# Mutating a nanobody against a Daviesbacteria peptidase A2 protein

The target was the peptidase A2 domain-containing protein from Candidatus Daviesbacteria.

Target sequence: MNFPYTNLPGVPKDTKRPLVPVKFIHKNKNTLPILCLIDSGADYSYLAFDIAVFLGISLKNIKPQKSFGINGSSFICFPSKIDIELGGCKLSIPVHFSNQLSTAFPCILGQEDFFSKARIIFERYKWNLDIKIK

Starting nanobody, numbered sequentially rather than by an antibody scheme: QVQLQESGGGLVQPGGSLTLSCAASGYTENIFVMGWFRQAPGKENEGVAAIRVYTGITTYADSVKGRFTISRDNAKDTVYLRMNSLKPEDTAIYYCASKLFFSTNGGGYDYWGQGTQVTVSS

Predicted structure:
Amino acid sequence: MNFPYTNLPGVPKDTKRPLVPVKFIHKNKNTLPILCLIDSGADYSYLAFDIAVFLGISLKNIKPQKSFGINGSSFICFPSKIDIELGGCKLSIPVHFSNQLSTAFPCILGQEDFFSKARIIFERYKWNLDIKIK
Amino acid sequence: QVQLQESGGGLVQPGGSLTLSCAASGYTENIFVMGWFRQAPGKENEGVAAIRVYTGITTYADSVKGRFTISRDNAKDTVYLRMNSLKPEDTAIYYCASKLFFSTNGGGYDYWGQGTQVTVSS
Repeated sequence: MNFPYTNLPGVPKDTKRPLVPVKFIHKNKNTLPILCLIDSGADYSYLAFDIAVFLGISLKNIKPQKSFGINGSSFICFPSKIDIELGGCKLSIPVHFSNQLSTAFPCILGQEDFFSKARIIFERYKWNLDIKIK
Repeated sequence: QVQLQESGGGLVQPGGSLTLSCAASGYTENIFVMGWFRQAPGKENEGVAAIRVYTGITTYADSVKGRFTISRDNAKDTVYLRMNSLKPEDTAIYYCASKLFFSTNGGGYDYWGQGTQVTVSS
């Protein structure tokens, strides 16, 4: 599946990011597609708390964990699991919910376990991303 | 799809207070963030305050921290900007804006109000 890099309004001009539309699913409620950053530098996938609240996912009994950003700063996250649909493919992935994500990126797909379930080809020279779910 | 209506602008003396309101209507369930922006004469538009609708998490520009408070009425689709200790530098047109969860247009704000004038005269 091929996805173009996307310009972000409100960030530096001509700044494009590898964003893919992802539907999040919990029981009988779905989001419309949300643009998720494909981030090979992220250890985990991260979702805004707001998505959990929207879907009615309870985080009350989840033990919080500390995660670290690239600059060594830390933030609190809640490990969970979520069903997603990407390009017509359904899969269940572990996610870490956090209230410390930027509103520009309410979803980041990272190494454990999005990258482990996909072949991902970044063709930055032509602003394209090719994803094949395994 | 979403309409935004600001109110509460006006003329106020330095050190005074003013509260702006923004009523949202339409498909408000899709709103992720509501925010306030301002544009002073000859200046670029700048973010002032924002609130995440479902979590209540707030953010503020450094220039307004401790003086301005954004809040939301859970029973209404309305956000407020309470502005205390107003300075002449706060004079601007204030805009309400909303960002949807499900926008395919990237990370920017999707809907904007008409603006309300705030004037702090000294």

Every structure and binding outcome described here was computed, not measured.

## Variant 1: N105S

For binding to the target, N105S was predicted to be about neutral. N105, in the binder's CDR3 loop, only grazed target P9, and the smaller serine merely brushed target L8 and P9. Elsewhere, binder R52 lost a hydrogen bond to the backbone of target L101, at no evident cost. Exchanging small polar side chains at the rim probably altered little that mattered. The starting design remained the incumbent, meaning the best design so far.

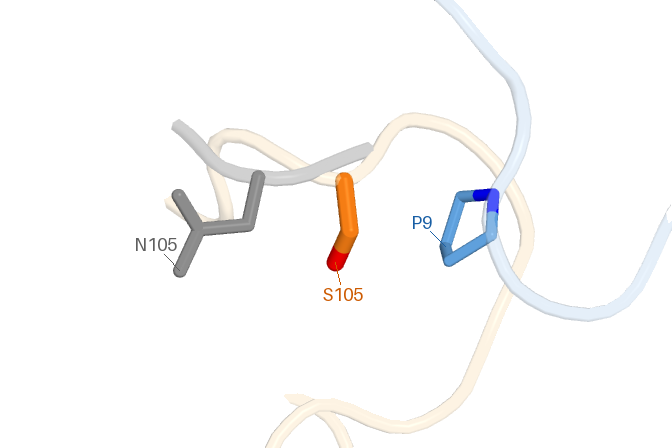
N105S beside target P9, with the old side chain in gray, the new one in orange and the target in blue. These views use one predicted model apiece and draw its polar contacts as dashes; the description keeps to bonds found in a majority of the models.

## Variant 2: R52E

Taken alone, the R52E variant was expected to bind far less tightly than the incumbent. R52, in the binder's CDR2, formed a salt bridge with target D50, hydrogen-bonded to the backbone of target N99 and L101, and rested against target T103. With glutamate there, the binder could not be placed reliably on the target. The charge reversal presumably replaced attraction to D50 with repulsion, besides removing hydrogen-bond donors. The mutation was dropped.

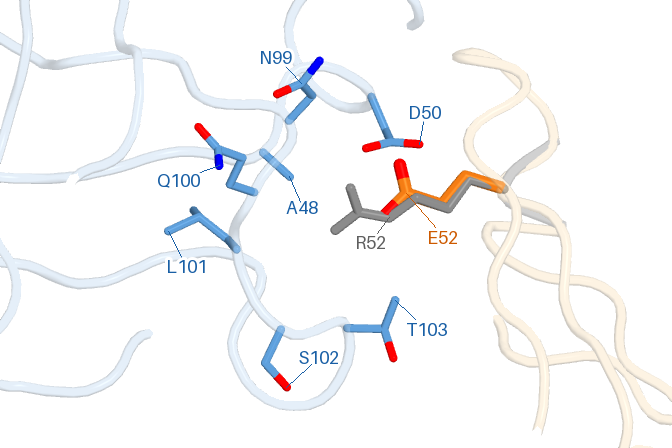
R52E laid onto the incumbent's pose, near target D50, N99, L101 and T103.

## Variant 3: R52G

Following R52G, the target was predicted to be bound far worse than by the incumbent. Glycine has no side chain to pair with target D50 or reach the target backbone, and no dependable binding arrangement emerged. Because glycine adds no repelling charge, the result suggested that losing arginine's contacts was enough to do the damage. The binder kept R52.

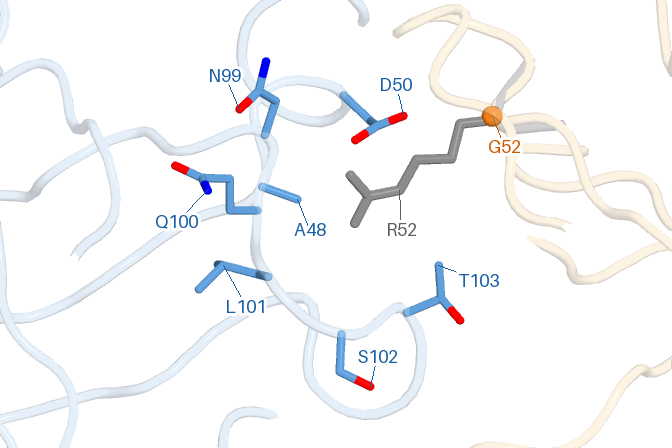
R52G laid onto the incumbent's pose, with target D50, N99, L101 and T103.

## Variant 4: F32S

When the binder was mutated by F32S, its computed binding became much weaker. The ring of F32, in CDR1, had lain against target D50, T103 and P106, whereas the serine variant had no well-defined position on the target. A short polar side chain probably could not replace a broad aromatic surface spanning three target residues. The incumbent stood.

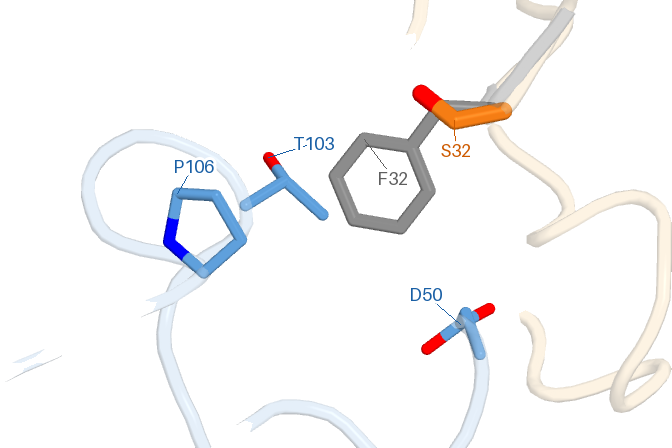
F32S laid onto the incumbent's pose, beside target D50, T103 and P106.

## Variant 5: R52T

As for R52T, the binder ended up with far worse predicted binding. The complex was too uncertain to assign contacts to the new CDR2 residue. Threonine can donate a hydrogen bond, but it is short and uncharged, so it was unlikely to link target D50 with the backbone of target N99 and L101 as arginine had. It was not retained.

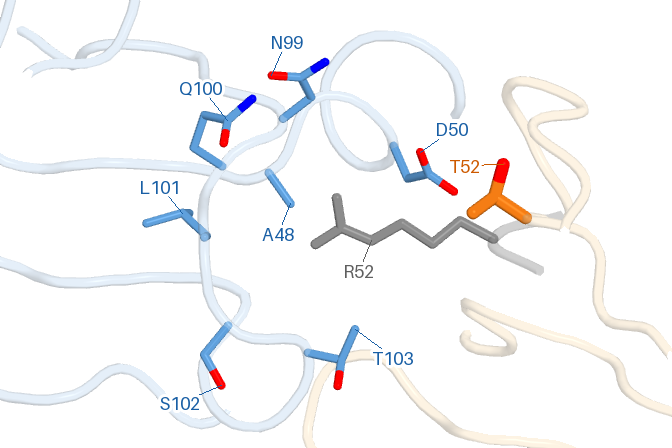
R52T with target D50, N99, L101 and T103.

## Variant 6: R52F

The sequence containing R52F bound the target much more loosely in the prediction. Phenylalanine preserved bulk at this CDR2 position, yet the binder again lacked a trustworthy placement. A ring might cover target T103, but it offers neither the salt bridge nor the hydrogen bonds, so size alone seemed insufficient. The starting design was still the incumbent.

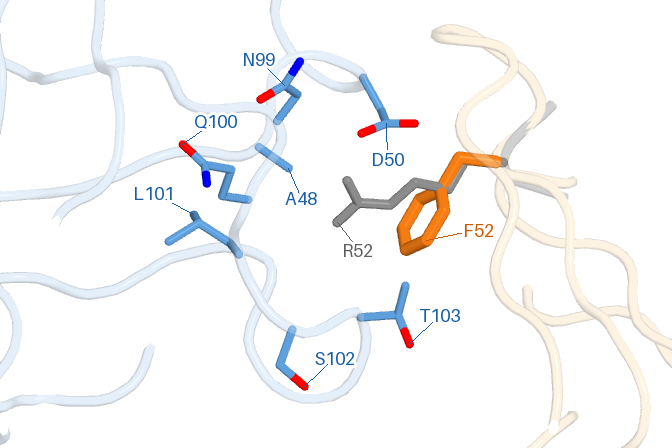
R52F laid onto the incumbent's pose, among target D50, N99, L101 and T103.

## Variant 7: G106P

For binding to the target, G106P was computed to be beneficial. G106, in the binder's CDR3, skimmed target N7, L8, P9 and L35, while the proline made no consistent target contact. The contacts therefore did not explain the gain. One possibility was that replacing flexible glycine with ring-constrained proline held the loop nearer a shape suited to binding. This variant became the incumbent.

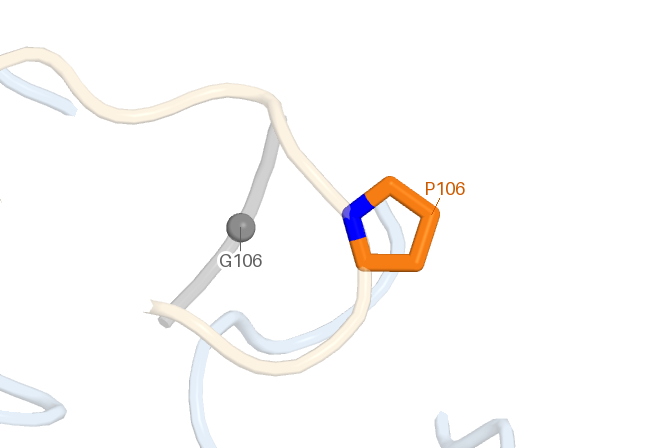
G106P with the old binder laid onto the new pose and no target residue close enough to draw.

## Variant 8: F102L

Taken alone, F102L was expected to leave the binder holding the target less tightly than the incumbent did. In the incumbent's CDR3, F102 sat against target L32. Leucine made only glancing contact with target L32, P33 and I34. Both side chains are hydrophobic, so the loss probably reflected leucine's shorter reach and lack of a flat ring. The mutation was discarded.

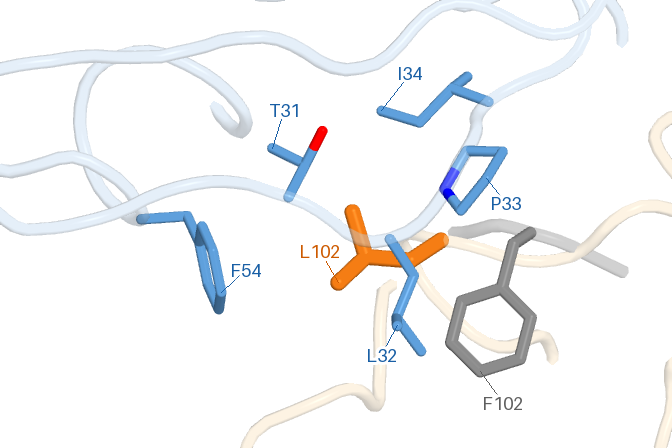
F102L beside target T31, L32, P33, I34 and F54.

## Variant 9: N30G, T104V and G107L

Following N30G, T104V and G107L, the target was predicted to be bound better than by the incumbent. In the binder's CDR1, N30 had lightly touched target L32 and F54, and glycine kept no lasting contact. In CDR3, T104 and G107 had lacked steady partners; now V104 grazed target T6 and L35, and L107 nestled against target L8. Binder P106 also gained contact with target A104.

Added hydrophobic packing was a plausible explanation, although no variant separated the three contributions. All three mutations joined G106P in the new incumbent.

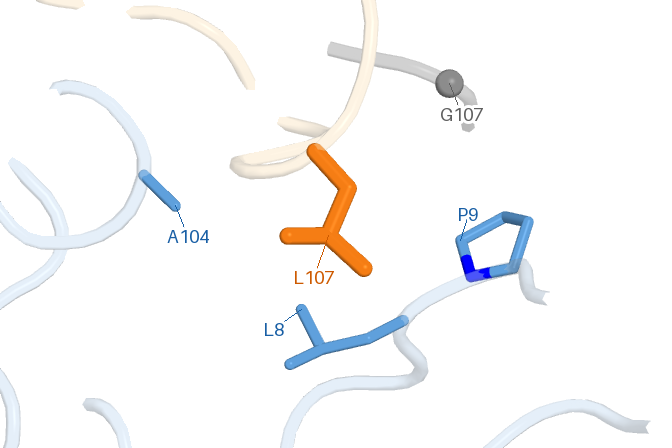
G107L with the old binder laid onto the new pose, near target L8, P9 and A104.

## Variant 10: F102W

With F102W introduced, the binder was modelled as binding more strongly. In this incumbent, binder F102 contacted target T31, L32 and I34. Tryptophan kept all three and also reached F54 on the target's helix. Further along CDR3, binder P106 traded contact with target A104 for target T6.

Together with F102L, this suggested that the largely hydrophobic patch rewarded a broad aromatic surface. F102W was carried forward in the new incumbent.

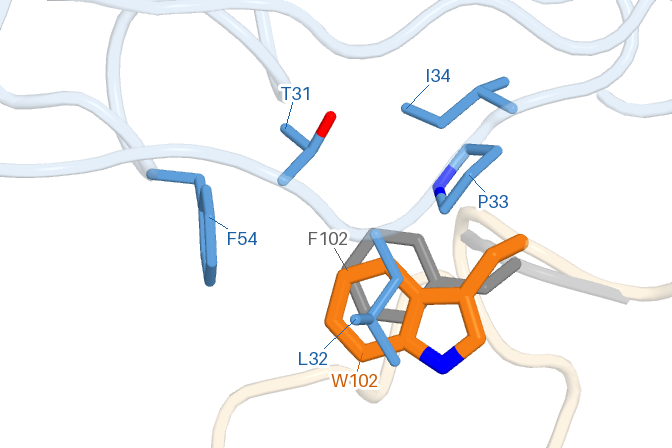
F102W beside target T31, L32, P33, I34 and F54.

## Variant 11: T55D, F101P and L107R

As for T55D, F101P and L107R, the binder ended up binding far worse in the prediction. In CDR2, T55 had leaned on target F49 and D50 and hydrogen-bonded to the latter. In CDR3, F101 had covered target I34, D50, I51 and F54, while L107 met target L8 and V11.

The variant yielded no reliable complex. Aspartate might have repelled target D50, proline removed a ring and might have bent the loop, and arginine brought charge to a nonpolar contact. These effects could not be separated, and none of the mutations was kept.

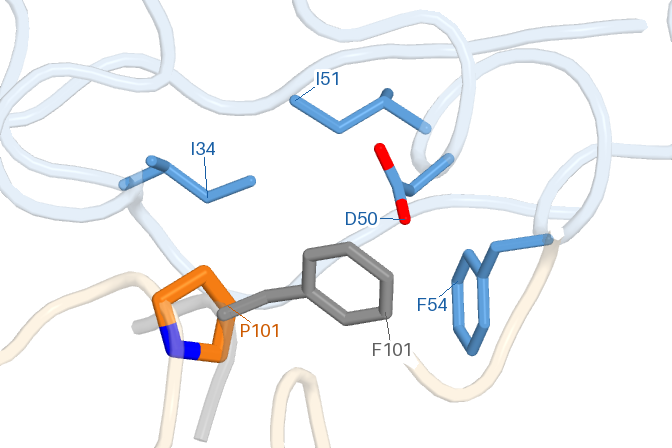
F101P laid onto the incumbent's pose, with target I34, D50, I51 and F54.

## Variant 12: E29R, F32G and R52G

The sequence containing E29R, F32G and R52G was computed to bind much more loosely. E29, in the binder's CDR1, had only brushed target F54. The glycines, however, removed F32's packing against target D50, T103 and P106, and R52's contacts with target D50, N99 and T103. Where the variant sat was left unresolved. R52G and F32S had each been very damaging alone, so losing these two side chains was the likely cause, with the effect of E29R unknown. The incumbent was unchanged.

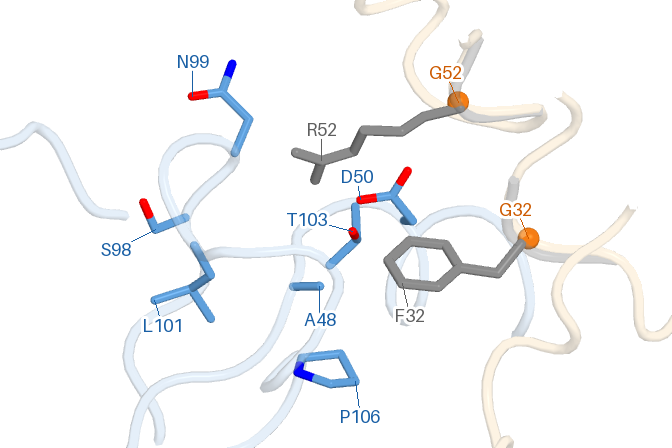
R52G and F32G laid onto the incumbent's pose, near target D50, N99, T103 and P106.

## Variant 13: Y54F, T55S and I57Q

For predicted binding, the combination of Y54F, T55S and I57Q was strongly detrimental. All three lay in CDR2. The phenylalanine retained tyrosine's packing against target D50, V53 and F54. Binder S55 still hydrogen-bonded to target D50 and added a backbone hydrogen bond with it, but lost threonine's packing against target F49 and D50. Binder Q57 scarcely reached target N99, where isoleucine had rested.

Elsewhere, binder R52 lost its hydrogen bond to the backbone of target N99, while binder P106 gained contacts with target L19 and A104. A looser fit around R52 may have outweighed the gains, though no single mutation could be blamed. All three were dropped.

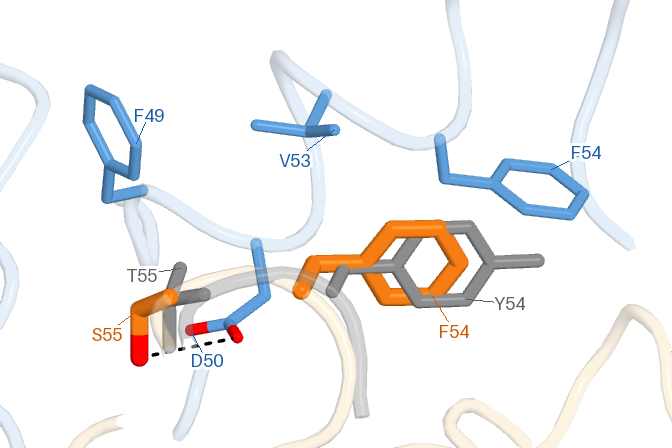
Y54F and T55S beside target F49, D50, V53 and F54.

## Variant 14: R52Y, Y54R and W102Y

Taken as a whole, the variant with R52Y, Y54R and W102Y was expected to bind far less tightly than the incumbent. It replaced the CDR2 arginine paired with target D50, the CDR2 ring lying on target D50, V53 and F54, and the CDR3 tryptophan spanning target T31, L32, I34 and F54. No credible docking resulted. Loss of R52 could have sufficed, and an arginine two positions away evidently did not rescue this combination. The incumbent stayed.

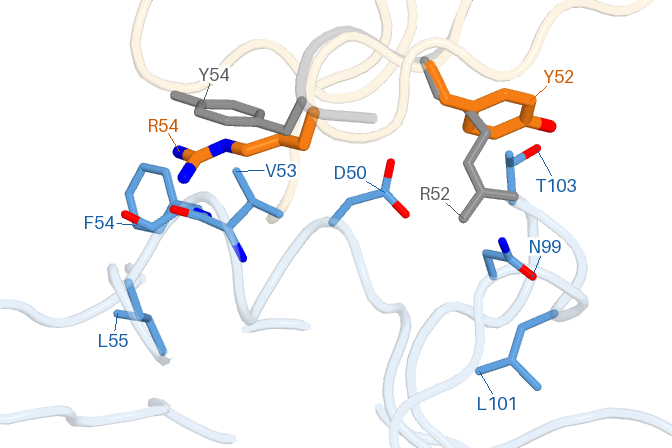
R52Y and Y54R laid onto the incumbent's pose, with target D50, V53, F54, N99 and T103.

## Variant 15: R52S

Following R52S, the target was predicted to be bound far worse than by the incumbent. Small, neutral serine presumably could not reproduce this CDR2 arginine's contacts with target D50, N99 and T103, and the binder's placement became uncertain. Even the remodelled CDR3 did not compensate, so R52 was retained.

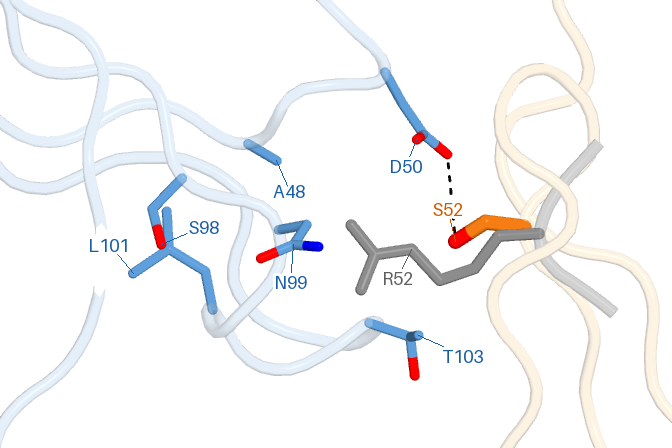
R52S with target D50, N99, L101 and T103.

## The final design

The best design was variant 10, carrying N30G, F102W, T104V, G106P and G107L. Its predicted binding was far better than the starting design's, and its interface was modelled with confidence.

Final sequence: QVQLQESGGGLVQPGGSLTLSCAASGYTEGIFVMGWFRQAPGKENEGVAAIRVYTGITTYADSVKGRFTISRDNAKDTVYLRMNSLKPEDTAIYYCASKLFWSVNPLGYDYWGQGTQVTVSS

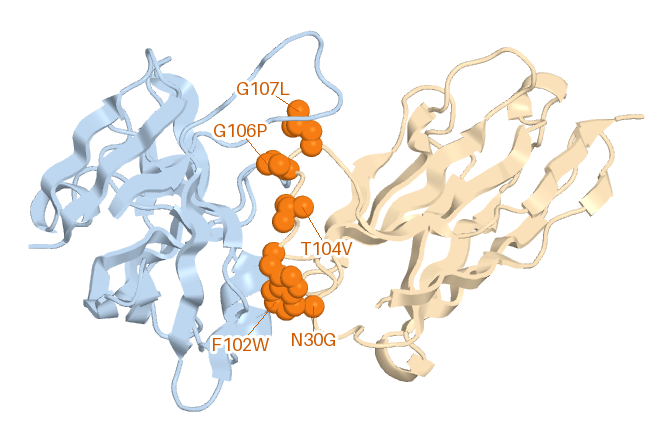
The whole final complex, with the target in pale blue, the binder in pale orange and the side chains that differ from the start as orange spheres.

## What this target wants from a binder

The predictions most clearly favored arginine at binder position 52, long and positively charged, pairing with target D50 while reaching the backbone of target N99. They also favored aromatic packing: phenylalanine over serine at binder position 32, and tryptophan over phenylalanine over leucine at 102.

Around these, binder Y54, T55 and F101 covered the target helix, I57 met target N99, and binder V33 and K99 engaged target T103. None was mutated alone, so their individual requirements remained uncertain. In CDR3, the predictions favored proline at 106 and, as a group with N30G, hydrophobic residues at 104 and 107.

They disfavored every tested replacement of binder R52, loss of the rings at 32 and 102, and both combinations that altered T55, including one that largely preserved side-chain size.